# Fitting a minibinder to a DUF2314 protein

The surface our binder covers mixes aromatic and greasy side chains with charged ones, spread over helices, strands and loops. It belongs to a DUF2314 domain-containing protein from Pseudomonadota.

Here is the target: MKTTSLIFTATSIFLALSAPTLAQGQVGKIRDKAYNISSQDAEMDAAITKARATLDDFLKIQANPPKGADEFKLKVMFTGGGNSEHIWVTPFQTTKTGFKGTLAGEPRYVTRLSNGQNVTFTRADITDWGYTLNGKQKGSYTVCVMFNHMPAADANRYRRDYGFEC

And here is our starting binder, 72 residues forming two helices: SRRRRERERAIERMEREFRRLERLFARLQEERRRRRRRGGGPDPALEARYQEVKRLALAYLLDYLQAQWDSR

Predicted starting complex, target first:
């Protein structure tokens, strides 16, 4: 996946600068979309920061799980061919030099990757973590951001059906 | 562009597979409710299938949500 952490990564940002005379309403709509995406990217960056700040606590739990804990997973940024994307990895193991695990998602931008592939990565590549404890989702800070930016009925159904408490 | 359209089609396929799994998940939820209403104890095979489908549906949800986020 191409990272959108840069304020100017959305195509609409550049169109706000380059949308001269077609319609002032179009420039306003483009600028409003770019502003909304940049504030959403800031919210996502904060969630990634939280996930990284709490990662060691998660890894301790994963190494010695309490009863009822399962489905330990990491969200990982992969790069290749000038692209980047985030894909969940489960199961995974800590190694001497980083991590290894199984890609649990369909790559769309980094063409060397395939769903189900064994992968290796470093701590710096990790952008979220999650596990299930007695039917409740722990961590998943980046997912919680996404819930804030979809129709409320959909987010509420996912929270209910999958045990998200954010 | 060709790559944009390819990614859009991939997202559409992911959404279709996710919806299919969610329908199966909903059917298993209903079957579990019906068994409880009839006074039956837990059926281990039904419980195992329900948990497996829920786990798969969650994995698809997470992948689908990421794809939608990335395509903004």

Every structure and outcome we discuss is a computed prediction, not a laboratory measurement. Each step alters the working design, the best so far, and is compared with it.

## 1. Position 67

We begin with glutamine in place of Ala67, in the binder's second helix, and the predicted association is favored over the start. Both residues rest against target Arg108, which the longer, polar glutamine may suit better. The binder's first helix also finds target Glu106 and Thr111, though other contacts lapse, including binder Asp63's salt bridge to Arg108. This becomes our working design.

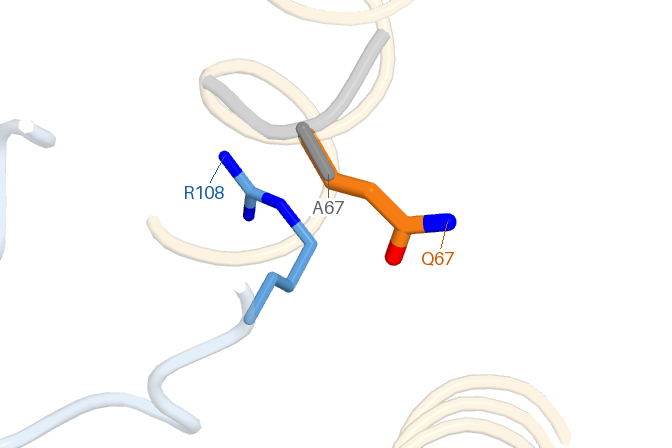
Position 67 changes from alanine (old, gray) to glutamine (new, orange) beside Arg108 (target, blue). Throughout, dashed lines are the polar contacts of just the one model drawn; the text counts only contacts that most of the models share.

## 2. Positions 22, 57 and 66

With leucine in place of both Glu22 and Ala57, and tyrosine in place of Gln66, predicted affinity falls sharply. Leucine cannot reproduce Glu22's salt bridge to target Arg157 or its hydrogen bond to target Tyr162, a ring that binder Leu57 only grazes. Binder Tyr66 reaches more neighbors, but the binder shifts. We cannot apportion the blame.

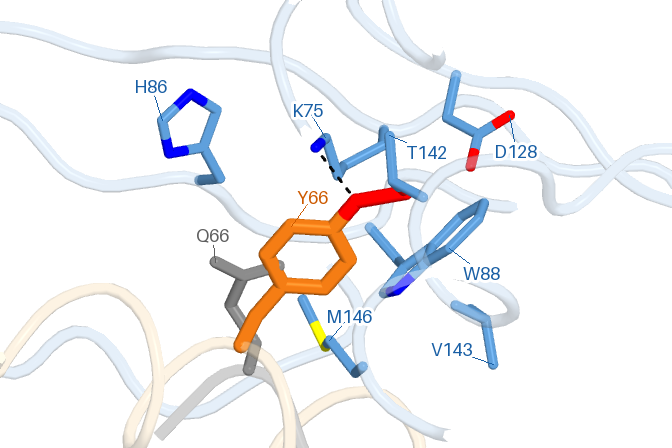
Tyrosine replaces Gln66 near target Lys75, His86, Trp88 and Met146.

## 3. Position 57

With only isoleucine in place of Ala57, the modelled interface binds much worse. Isoleucine still touches target Tyr162, but binder Glu22 and Phe25 lose that ring. The added bulk probably pushes these neighbors away.

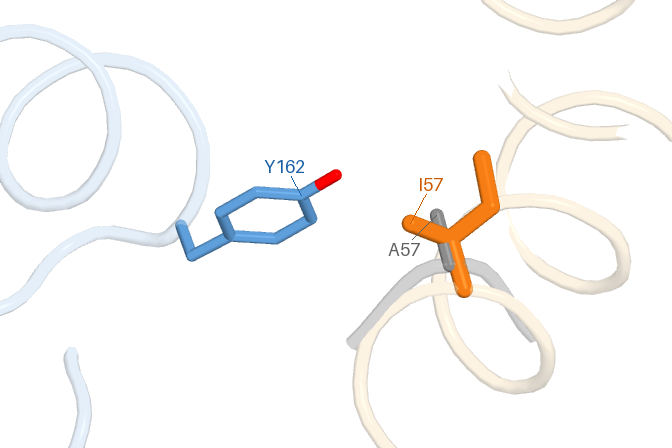
Isoleucine replaces Ala57 beside target Tyr162.

## 4. Positions 3, 18 and 57

Now take glutamine in place of Arg3, tyrosine in place of Phe18 and proline in place of Ala57. The predicted association is strongly disfavored. Binder Tyr18 gains a hydrogen bond to target Tyr162, but binder Glu22 loses its own, position 3 leaves target Thr111, and the binder moves. Proline, lacking a backbone amide hydrogen, may distort the second helix.

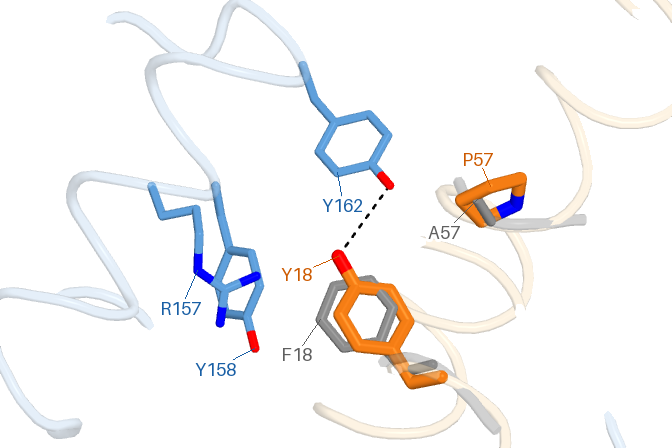
Tyrosine replaces Phe18 and proline replaces Ala57 near target Tyr158 and Tyr162, with the old binder overlaid on the new pose.

## 5. Position 65

For lysine in place of Leu65, expected affinity falls. Leucine lies against target Phe147, whereas lysine lies against target Met146 and Met150. A charge is probably unwelcome in such a greasy patch.

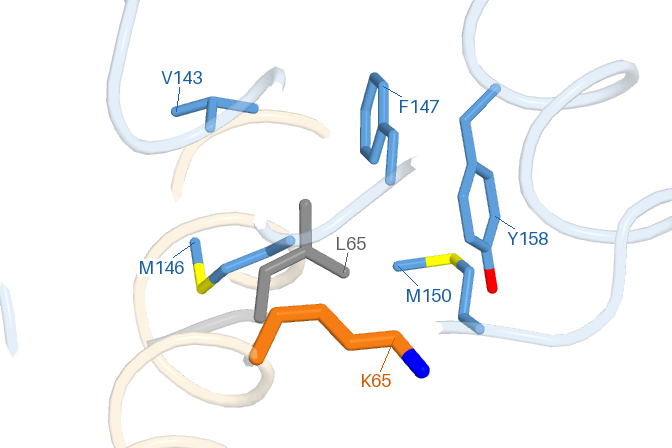
Lysine replaces Leu65 near target Met146, Phe147 and Met150.

## 6. Positions 18, 25 and 58

With isoleucine in place of both Phe18 and Leu58, and leucine in place of Phe25, the interface is predicted to bind worse. Position 18 remains marginal, position 25 lets go of target Asp161 and Tyr162, and position 58 loses target Phe164. Thinner packing around these target rings may be the cost.

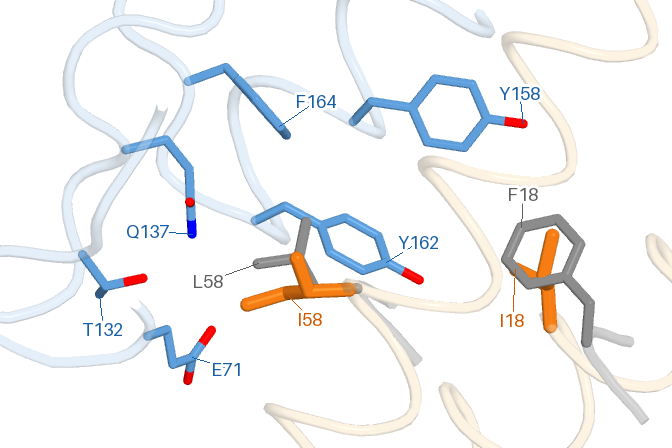
Isoleucines replace Phe18 and Leu58 near target Tyr158, Tyr162 and Phe164.

## 7. Positions 11, 22 and 55

Next come asparagine in place of Ile11, phenylalanine in place of Glu22 and tyrosine in place of Arg55. The computed association is heavily disfavored. Position 11 nearly leaves target Arg108, and position 22 trades its polar bonds with target Arg157 and Tyr162 for simple packing. The binder shifts, and a hydrogen bond from its Tyr55 to target Thr90 apparently cannot compensate.

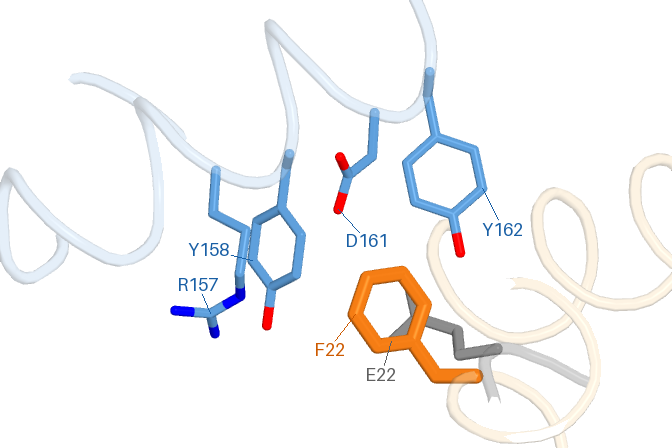
Phenylalanine replaces Glu22 near target Arg157, Asp161 and Tyr162.

## 8. Positions 58, 62 and 72

For alanine in place of Leu58, phenylalanine in place of Leu62 and tyrosine in place of Arg72, predicted affinity stays about level. Binder Ala58 gives up target Phe164 while binder Phe62 picks it up, perhaps a compensation. The binder's tail loses its polar bonds to target Gln40 and Asp41. We keep the working design.

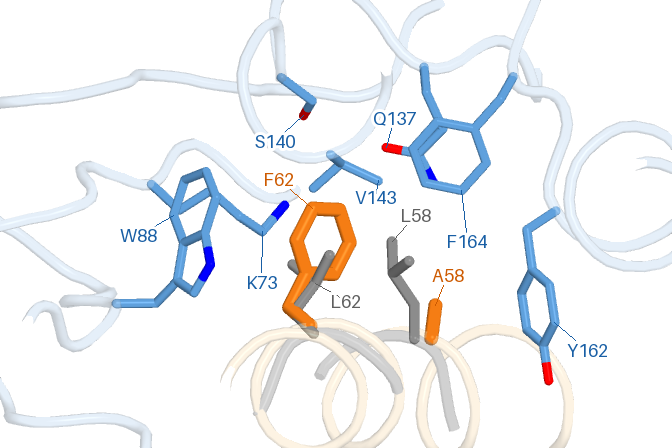
Alanine replaces Leu58 and phenylalanine replaces Leu62 near target Trp88, Val143 and Phe164.

## 9. Position 6

With arginine in place of Glu6, the modelled interface binds much as before. Neither side chain holds a lasting contact with the target, which probably explains why reversing the charge matters so little. Glu6 stays.

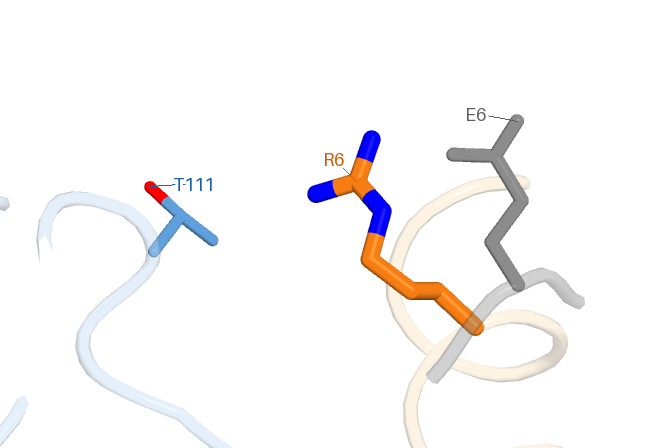
Arginine replaces Glu6, shown with target Thr111 and the old binder overlaid on the new pose.

## 10. Positions 66, 69 and 70

With aspartate in place of Gln66 and leucine in place of both Trp69 and Asp70, the predicted association is strongly disfavored. Binder Asp66 forms a salt bridge with target Lys75, and binder Leu70 reaches target Met44 and His86. But leucine covers less than tryptophan, and position 69 loses target Met44, Val145 and His149. That loss may drive the accompanying shift in pose, though it is not tested alone.

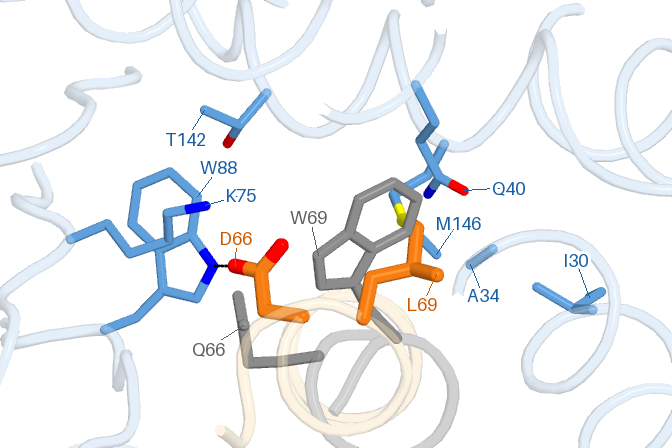
Aspartate replaces Gln66 and leucine replaces Trp69 near target Gln40, Lys75 and Met146, with the old binder overlaid on the new pose.

## 11. Positions 3, 22 and 25

For isoleucine in place of Arg3, aspartate in place of Glu22 and histidine in place of Phe25, predicted affinity rises. Binder Ile3 keeps target Thr111. Binder Asp22 preserves the bonds to target Arg157 and Tyr162, despite approaching negatively charged Asp161, and binder His25 still offers a ring to the latter two. Meanwhile, binder Arg7 gains a hydrogen bond to the target's backbone at Val110. No single change earns the credit, and all three enter the working design.

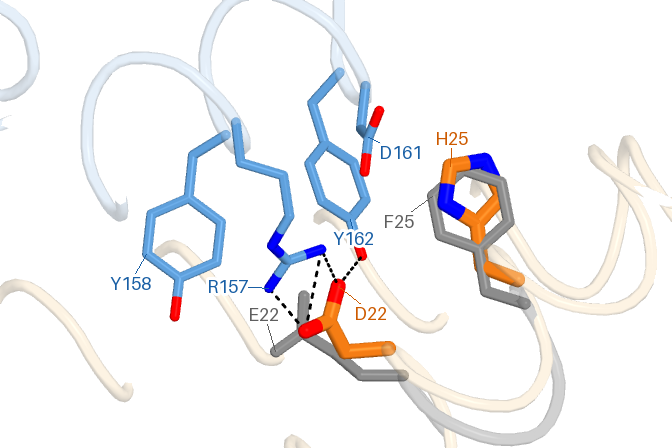
Aspartate replaces Glu22 and histidine replaces Phe25 near target Arg157, Asp161 and Tyr162.

## 12. Positions 54, 55 and 57

With glutamate in place of both Lys54 and Ala57, and asparagine in place of Arg55, the interface is expected to bind far worse. Binder Asn55 hydrogen-bonds to target Glu71, and binder Glu57 to target Tyr162, but binder Asp22 loses its bond to that tyrosine. Crowding may contribute, as may extra negative charge facing acidic target residues.

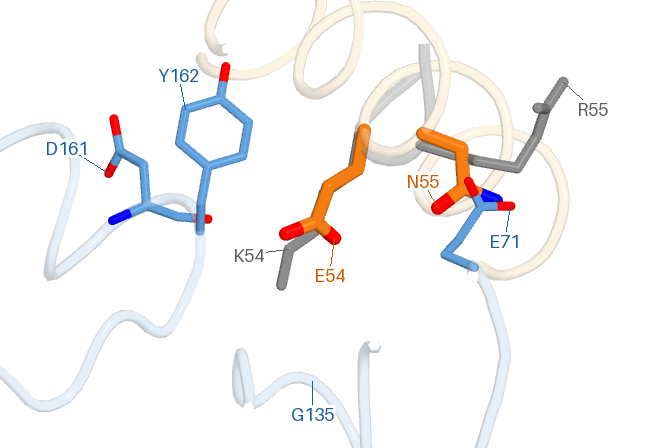
Glutamate replaces Lys54 and asparagine replaces Arg55 near target Glu71, Asp161 and Tyr162.

## 13. Position 70

With asparagine in place of Asp70, the predicted association is on par with the working design. Either residue merely brushes target Tyr109, so the charge seems unimportant. We retain aspartate.

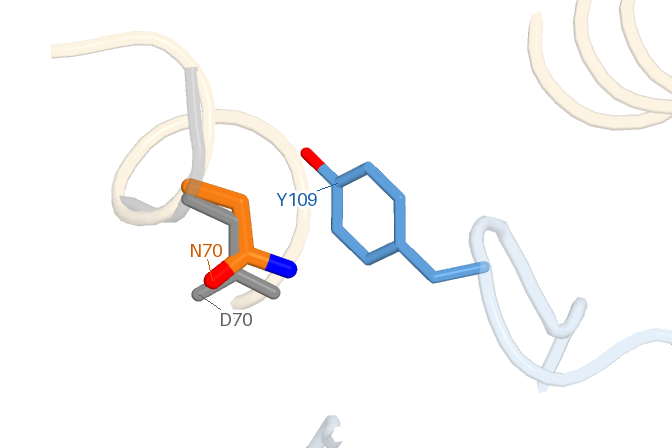
Asparagine replaces Asp70 near target Tyr109.

## 14. Position 57

For leucine in place of Ala57, now on its own, computed affinity falls steeply. Leucine stays against target Tyr162, but binder Asp22 loses its salt bridge to target Arg157, and binder Phe18 leaves target Tyr158. As with isoleucine, bulk here seems to dislodge the first helix.

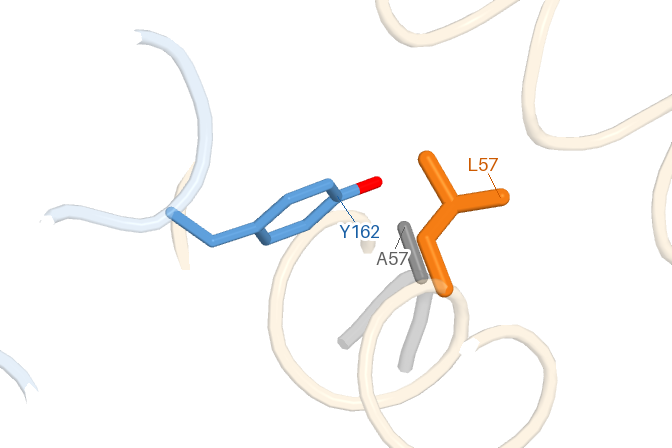
Leucine replaces Ala57 beside target Tyr162.

## 15. Position 67

With tyrosine in place of Gln67, the modelled interface binds about equally well. Glutamine by now hydrogen-bonds to target Arg108 and the backbone of target Glu106. Tyrosine instead packs against the arginine, apparently a fair exchange. Glutamine stays.

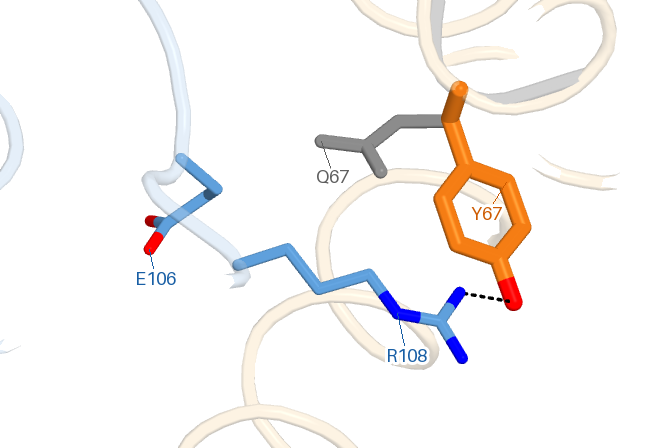
Tyrosine replaces Gln67 near target Glu106 and Arg108.

## 16. Position 7

With leucine in place of Arg7, the predicted association is disfavored. Arginine hydrogen-bonds to the target's backbone at Pro107, Val110, Thr111 and Leu113. Leucine's side chain has no donors and finds no stable contact, and the binder shifts, suggesting a lost anchor.

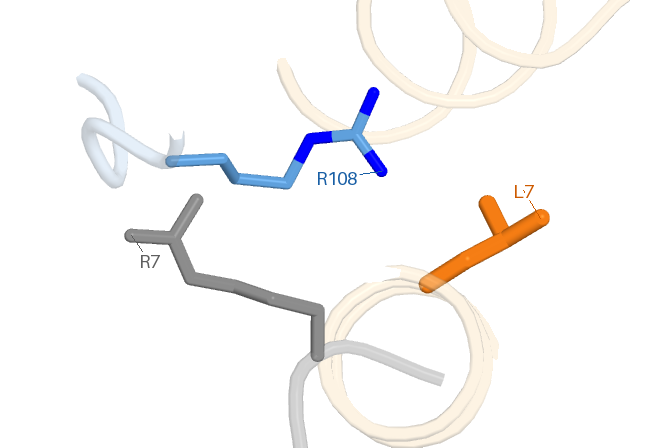
Leucine replaces Arg7, shown with target Arg108 and the old binder overlaid on the new pose.

## What this target asks of a binder

Our best design comes from step 11 and carries Ile3, Asp22, His25 and Gln67. It is predicted to bind better than the start, with a confidently modelled interface.

Its sequence is: SRIRRERERAIERMEREFRRLDRLHARLQEERRRRRRRGGGPDPALEARYQEVKRLALAYLLDYLQQQWDSR

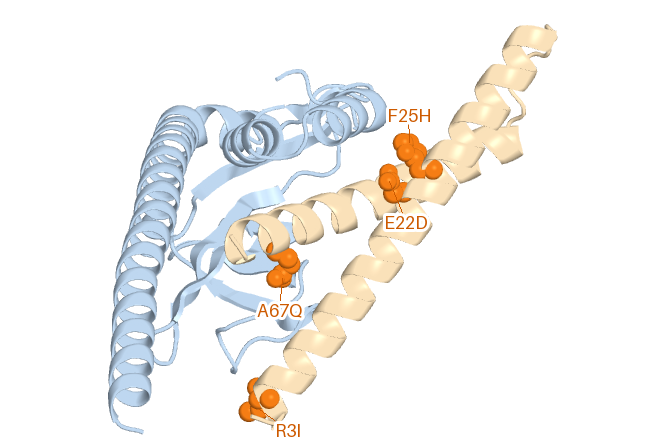
The final complex shows the target in pale blue, the binder in pale orange and side chains that differ from the start as orange spheres.

Most clearly, the predictions favor a small alanine at binder position 57 against target Tyr162, hydrophobic leucine at 65 against target Phe147, and arginine at 7 to grip the target's loop backbone. At 67, glutamine or tyrosine suits target Arg108.

More tentatively, since these changes come in groups, they favor an acid at binder position 22 for target Arg157 and Tyr162, a ring at 25, hydrophobic packing from 58 or 62 onto target Phe164, and tryptophan at 69 across target Met44, Val145 and His149. Binder positions 6 and 70 tolerate the charge changes tried singly.

What they steer us away from is bulk at 57, positive charge at 65, and greasy replacements for the polar anchors at 7 and, probably, 22.